Engineer: The surface this nanobody covers is a mostly helical patch on the Rho-GAP domain of human T-cell activation Rho GTPase-activating protein.

The target is: QPLSIICGDSDTLPRPIQDILTILCLKGPSTEGIFRRAANEKARKELKEELNSGDAVDLERLPVHLLAVVFKDFLRSIPRKLLSSDLFEEWMGALEMQDEEDRIEALKQVADKLPRPNLLLLKHLVYVLHLISKNSEVNRMDSSNLAICIGPNMLTLENDQSLSFEAQKDLNNKVKTLVEFLIDNCFEIF

The starting binder, numbered sequentially rather than by an antibody scheme, is: QWQLVESGGGLVQAGGSLRLSCTASGFDFSDYVMGWYRQTAGNEREWVAAILSGGRTLYADSVKGRFTISRDNAKNTVYLQMNSLKPEDTAVYYCAAFAEAGVDTGGPLGYWGQGTPVTVSS

In silico complex, binder last:
């Protein structure tokens, strides 16, 4: 599946994913509820099938919310997720630093351990999310809201299916806190 | 130091034309998405047009058919040809560069110019 191709050792981002991220960068900041609002389920499935088949798709004519939902599907499909479940404890340890400058430096060090394709995608994604958050008076999506909506697609634990409700809630809160900080501090971290 | 410098703004009558230029210095913009945005007094910036590194162009509905974006990578310059101008096109126009997704440019992820004012009189 082209859209399920992962940011692994020699992987490059599928071209449709690159194009979607570009359009989200250009149009996302002016789109109310971006990454929060759903898309038509039939349209979502049809777009994914078209992109997987390699068909040419005029992405700029599609609803921005549809592109955002399909992009979240792509993030969800990445093995170990974009932020890498292998690094979960290092991410959380860095986030716990009391001094903000130390926290930023620690987060930079964790990010540098990501596979190169993951780091490249992370840099661009967080920048897009930052731009959206700086236009929240129009789009209604600040960094906290974005982190809630997209965070679960960016980092999980292995075997998270076995987590209790309270453990899953705690995981979601930790991931939200991390992603929010990355969005707010992207220029310093990356 | 990275810079984007816009030029070509000014006063023009409705129905007229202007050509905006934006020159990048301090980095090779060939791997960047280049875009134009505009801002009227009291409003947020709105996207106008973009040109991808491969030359594909994208336009906001409000300017399709009237505006044309182009780039000259050898000169690190992006252009916005604005035809059939209307008073509602009056704004400060900003050039922007965004690193294209999936490309490690080694440079900034994004940068903005200082803006060039355009006034379209009726």
């Amino acid at each position: 599946q082209p859209l399920s191709i992962i940011c692994g050792d020699s992987d490059t981002l599928p071209r449709p994913i690159q194009d979607i991220l570009t359009i989200l960068c250009l149009k996302g900041p002016s789109t109310e509820g971006i990454f929060r609002r759903a898309a038509n389920e039939k349209a979502r499935k049809e777009l994914k099938e078209e992109l997987n088949s390699g068909d040419a798709v005029d992405l700029e004519r599609l609803p921005v919310h549809l592109l955002a939902v399909v992009f979240k599907d792509f993030l969800r499909s990445i093995p170990r997720k974009l932020l890498s479940s292998d690094l979960f404890e290092e991410w959380m340890g860095a986030l716990e630093m009391q001094d903000e400058e130390d926290r930023i430096e620690a987060l930079k060090q964790v990010a540098d351990k990501l596979p190169r394709p993951n780091l490249l995608l992370l840099k661009h994604l967080v920048y897009v999310l930052h731009l959206i958050s700086k236009n929240s008076e129009v789009n209604r999506m600040d960094s906290s809201n974005l982190a809630i909506c997209i965070g679960p697609n960016m980092l999980t634990l292995e075997n998270d299916q076995s987590l209790s409700f309270e453990a899953q809630k705690d995981l979601n809160n930790k991931v939200k806190t991390l992603v929010e900080f990355l969005i707010d501090n992207c220029f310093e971290i990356f | 130091q990275w810079q984007l410098v816009e030029s070509g703004g000014g006063l023009v009558q409705a129905g007229g034309s202007l050509r905006l230029s934006c020159t990048a210095s301090g980095f090779d913009f060939s791997d960047y998405v280049m875009g134009w945005y505009r801002q009227t007094a009291g409003n947020e910036r709105e996207w106008v047009a973009a040109i991808l590194s491969g030359g594909r162009t994208l336009y906001a509905d409000s300017v399709k058919g009237r505006f044309t974006i182009s780039r000259d990578n050898a000169k690190n310059t992006v252009y916005l040809q604005m035809n059939s101008l209307k008073p509602e096109d009056t704004a400060v126009y900003y050039c922007a560069a965004f690193a294209e997704a999936g490309v490690d440019t080694g440079g900034p992820l994004g940068y903005w110019g200082q803006g060039t004012p355009v006034t379209v009189s009726s």

Analyst: Every structure and binding outcome here is computed, not measured. The binder's CDR3 loop lies against target residues including Q18, L21, C25, H124 and Y127. Its CDR2 reaches target D19, L26 and E60, and its framework W47 rests on target L26 and K27.

Engineer: What is your best estimate: do V33H, R56Y, F98Y and A99L together strengthen, weaken or preserve binding?

Analyst: They weaken it greatly, by this estimate, and no reliable pose emerges. Removing R56's salt bridges while enlarging three other side chains may spoil the fit, but no single replacement can be blamed.

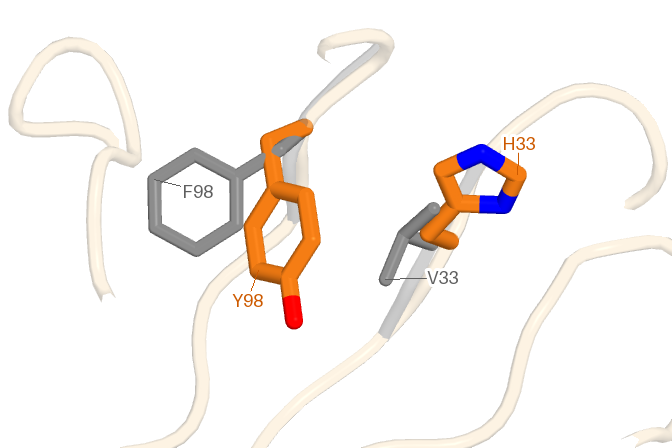
F98Y and V33H, with old side chains gray and new ones orange; target residues, blue elsewhere, are too distant to draw. Throughout, dashed lines are the polar contacts of just the one model drawn; a bond that most other predictions lack is treated as absent in the text.

Engineer: True or false: G102D would outperform the current lead, still the starting binder.

Analyst: False, it is predicted to do far worse, with no dependable pose. This CDR3 glycine skims target L13, Q18, L120 and H124, where a charged side chain may lack room.

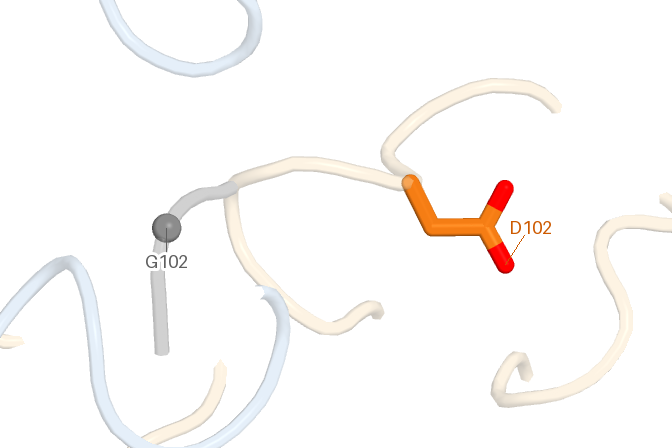
G102D, with no target residue near enough to draw.

Engineer: Is F98I with L109W a gain in affinity?

Analyst: No, predicted affinity is about unchanged. In CDR3, isoleucine keeps target C25 but gives up L26, Y127 and L131, while the larger tryptophan leaves target H124 and reaches F187 and F190. The gains and losses may cancel.

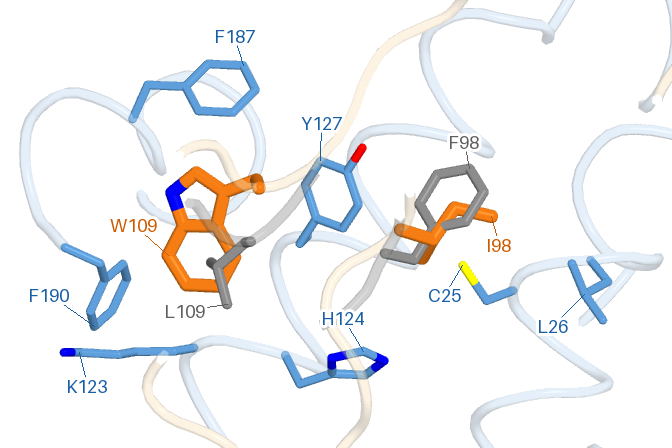
L109W and F98I beside target C25, Y127, F187 and F190.

Engineer: Does the R56N mutant bind more tightly than the current lead?

Analyst: No, modelled binding is essentially unchanged. The short, neutral asparagine loses CDR2's salt bridges to target D19 and E60, suggesting that they add little net benefit in this design.

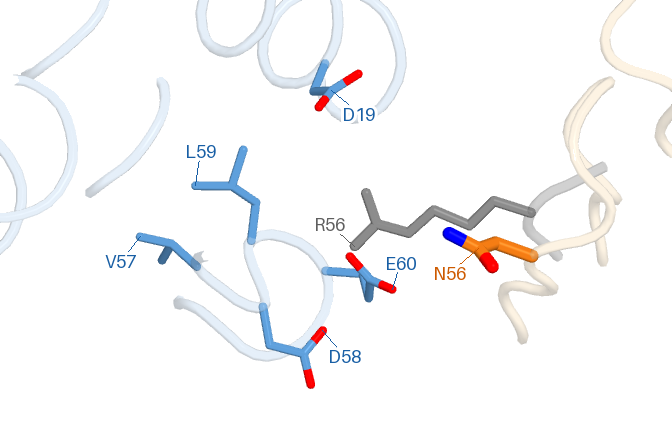
R56N near target D19 and E60.

Engineer: If a mutant with R56N, A99N, A101Q and D104F were built, would it beat the current lead?

Analyst: Probably not; it is expected to fall far short, and its placement is uncertain. Two small CDR3 residues become larger and polar, and D104's salt bridge to target R116 is no longer possible. Any of these could matter.

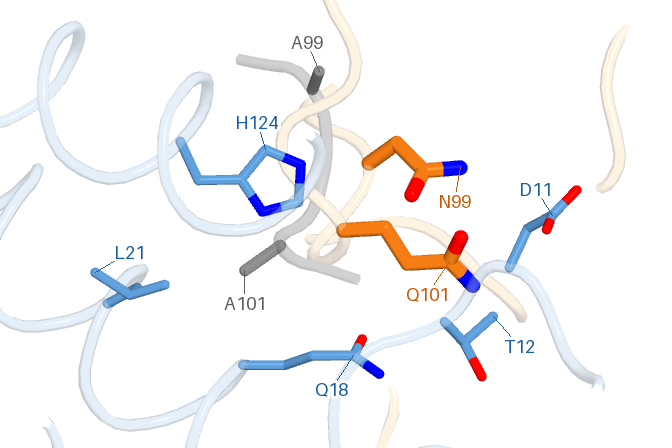
A101Q and A99N with target Q18, L21 and H124.

Engineer: Would you estimate that A101L with D104S strengthens, weakens or preserves binding?

Analyst: Preserves it, by this estimate. Alanine touches target Q18 and L21, whereas leucine spans L21, C25, H124 and Y127. Serine swaps the salt bridge for a backbone hydrogen bond with target D11. Binder F98 loses some packing, perhaps offsetting the gains.

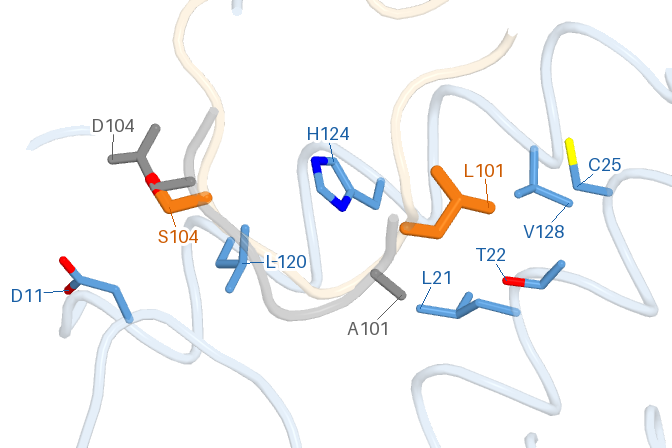
A101L and D104S with target D11, L21, C25 and H124.

Engineer: True or false: L58Y with V103Y would outperform the current lead.

Analyst: True, it is predicted to bind better, and it becomes the current lead. In CDR2, Y58 keeps target E60 and extends its ring to T22 and L26. Residue 103 still only grazes target L120 and H124, so Y58 seems the likelier contributor, though the pair doesn't establish that.

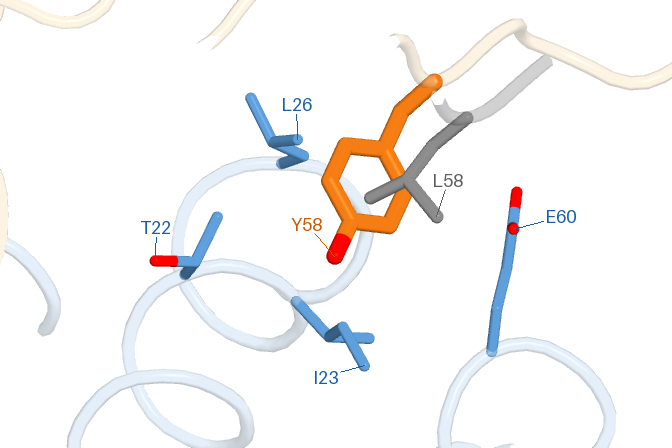
L58Y beside target T22, L26 and E60.

Engineer: Do L52F, Y58L, F98H and A101P together raise affinity?

Analyst: Yes, computed affinity improves, and all four carry forward, including the return to L58. In CDR2, F52 settles against target T22, which leucine only brushed. H98 retains target C25 and Y127 and adds a hydrogen bond to Y127. P101 keeps alanine's contacts with target Q18, L21 and H124 and may stiffen CDR3. This mutant alone cannot divide the credit.

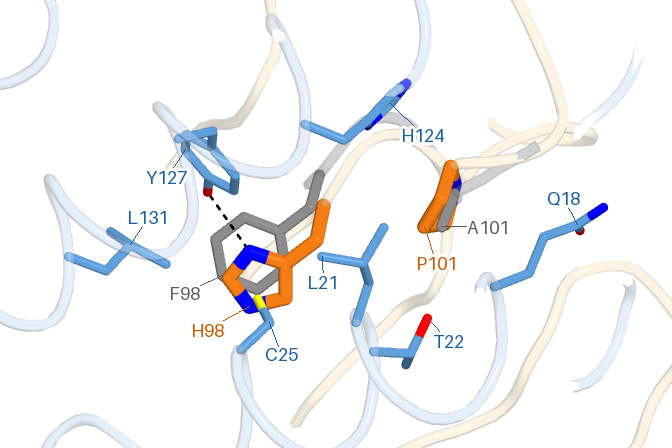
A101P and F98H with target Q18, L21, C25, H124 and Y127.

Engineer: Does a mutant with A50M and L109F bind more tightly than that?

Analyst: No; predicted binding is much weaker, with no trustworthy pose. Binder A50 sits against target L26, and binder L109 against target K123 and Y127. Since tryptophan is tolerated at 109 alongside F98I, crowding by methionine is the more plausible cause.

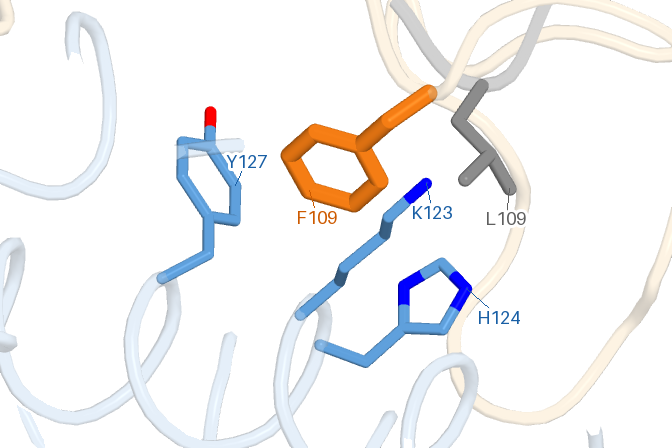
L109F with target K123, H124 and Y127.

Engineer: Assuming Y103A were built, would it beat the current lead?

Analyst: Most likely, yes, by a slight predicted margin, so A103 is kept. Both side chains merely graze target L120 and H124, and the contacts don't explain the gain.

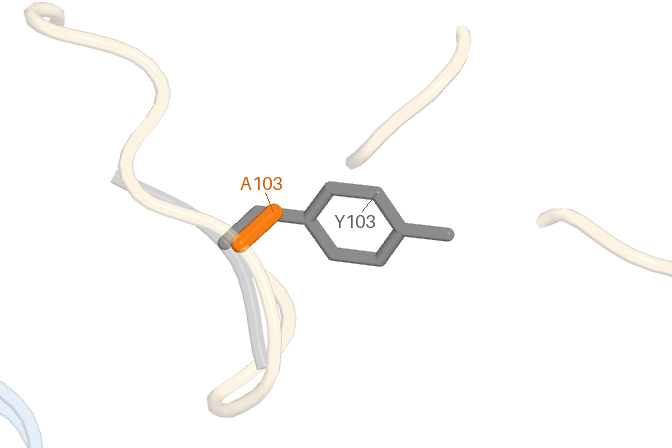
Y103A, with no target residue close enough to show.

Engineer: What is your estimate for R56N with P101T: stronger, weaker or preserved binding?

Analyst: Much weaker, by this estimate. Threonine keeps proline's neighbours and adds hydrogen bonds to target T22 and the Q18 backbone, while N56 loses the salt bridge to target D19. The new bonds may not repay the loss of that bridge and of proline's rigidity.

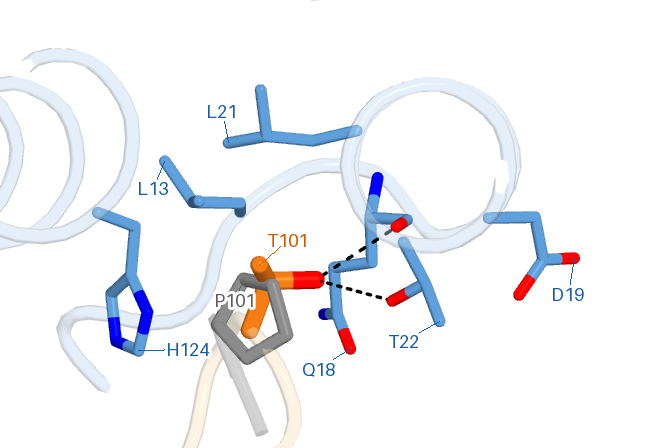
P101T among target Q18, L21, T22 and H124.

Engineer: True or false: combining R56N, L58Y, G102D and G110D would outperform the current lead.

Analyst: False, it would underperform badly, as modelled. The binder adopts a different pose, with N56 and Y58 leaving target D19 and E60 for the region from Q161 to Q168. Putting aspartates in place of two CDR3 glycines may disfavor the original fit.

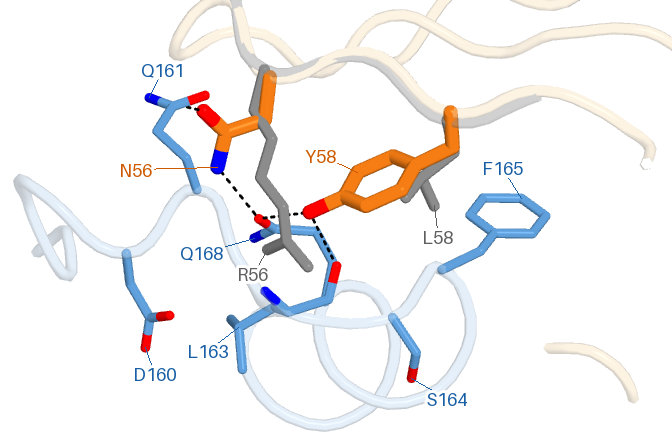
L58Y and R56N with target Q161, L163, F165 and Q168.

Engineer: Is R56N with G110K a gain in affinity?

Analyst: No, it sharply reduces predicted affinity. Lysine lies against target Y127, which glycine only skimmed, but the bridge to target D19 goes, and binder H98 loses target C25. The earlier tie for R56N casts suspicion on lysine, although the background differs.

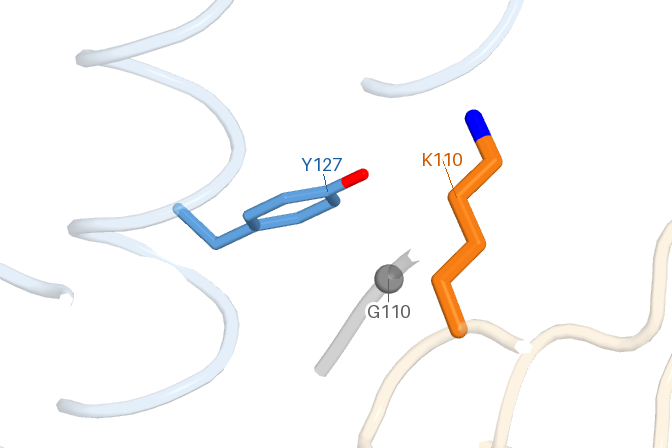
G110K beside target Y127.

Engineer: Does P101L with G110S bind more tightly than the current lead?

Analyst: No; computed binding is far weaker. Leucine adds target L13, L120 and L121, and serine hydrogen-bonds to target Y127. However, binder H98 loses both its packing and its hydrogen bond with that tyrosine, which may outweigh the additions.

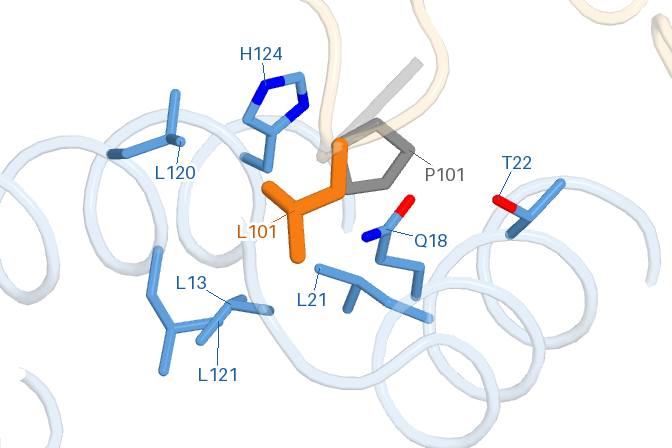
P101L among target L13, L21, L120, L121 and H124.

Engineer: If T57A, A99P, P101L and G110S were built together, would that beat the current lead?

Analyst: Probably not; it is predicted to fall far short, without a credible pose. It repeats the previous pair, and binder T57 and A99 have little or no target contact to lose. Proline at 99 might also distort CDR3.

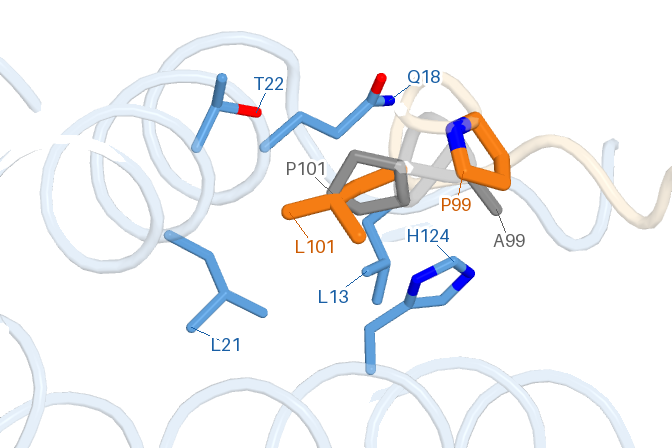
P101L and A99P with target Q18, L21 and H124.

Engineer: By your best estimate, does L58I strengthen, weaken or preserve binding?

Analyst: Preserves it, by this estimate, so L58 stays. The similarly sized, hydrophobic isoleucine keeps target E60 and adds L26, to no evident benefit.

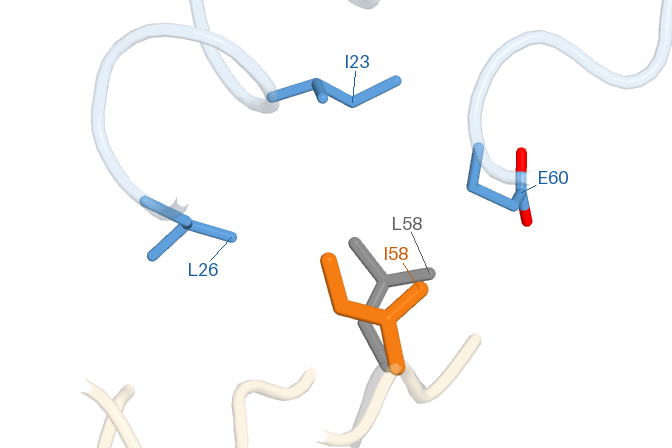
L58I beside target I23, L26 and E60.

Engineer: True or false: P101A would outperform the current lead.

Analyst: False, it is predicted to underperform. Alanine keeps target Q18 and L21 but loses H124. Elsewhere, binder V33 leaves target T22 and binder R56 loses its salt bridge. This single replacement supports a role for proline itself, perhaps in holding the loop's shape.

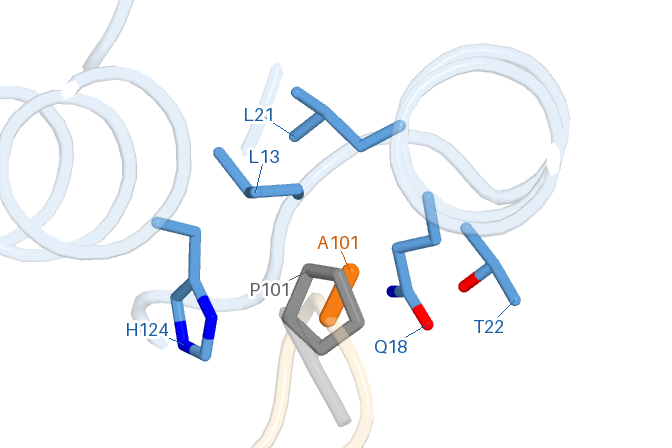
P101A with target Q18, L21, T22 and H124.

Engineer: Which design comes out best overall?

Analyst: The one carrying L52F, F98H, A101P and V103A, which is predicted to bind far better than the start and has a confidently modelled interface.

Its sequence is: QWQLVESGGGLVQAGGSLRLSCTASGFDFSDYVMGWYRQTAGNEREWVAAIFSGGRTLYADSVKGRFTISRDNAKNTVYLQMNSLKPEDTAVYYCAAHAEPGADTGGPLGYWGQGTPVTVSS

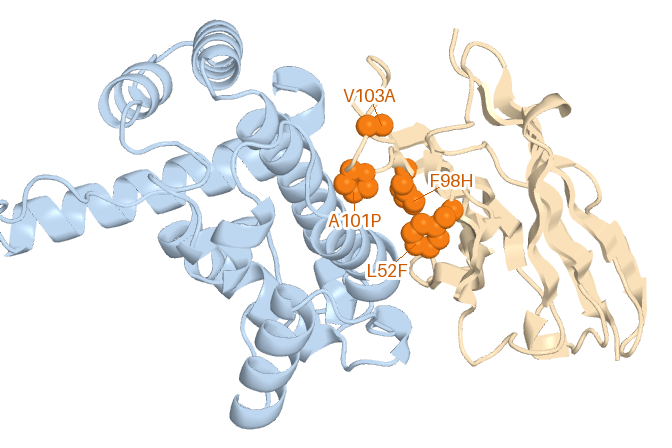
The final complex, with the target pale blue, the binder pale orange and side chains changed from the start as orange spheres.

Engineer: What does this target want from a binder?

Analyst: The predictions most clearly favor proline at binder position 101, against target Q18, L21 and H124. They also favor, as part of a group, an aromatic residue at 52 on target T22 and a hydrogen-bonding ring at 98 on target C25 and Y127.

Around these, the binder's hydrophobic V33 covers target T22, its W47 and small A50 cover target L26, and its L109 covers target K123 and Y127. Position 58 accepts leucine, isoleucine or tyrosine, and 103 needs no bulk. Binder R56 pairs with target D19, though it is dispensable in the starting design.

The predictions argue against aspartate at 102 and, less certainly because those replacements come in combinations, against enlarging A50 or A99 or replacing G110. Extra contacts appear to be a poor trade when they disturb the existing fit of CDR3.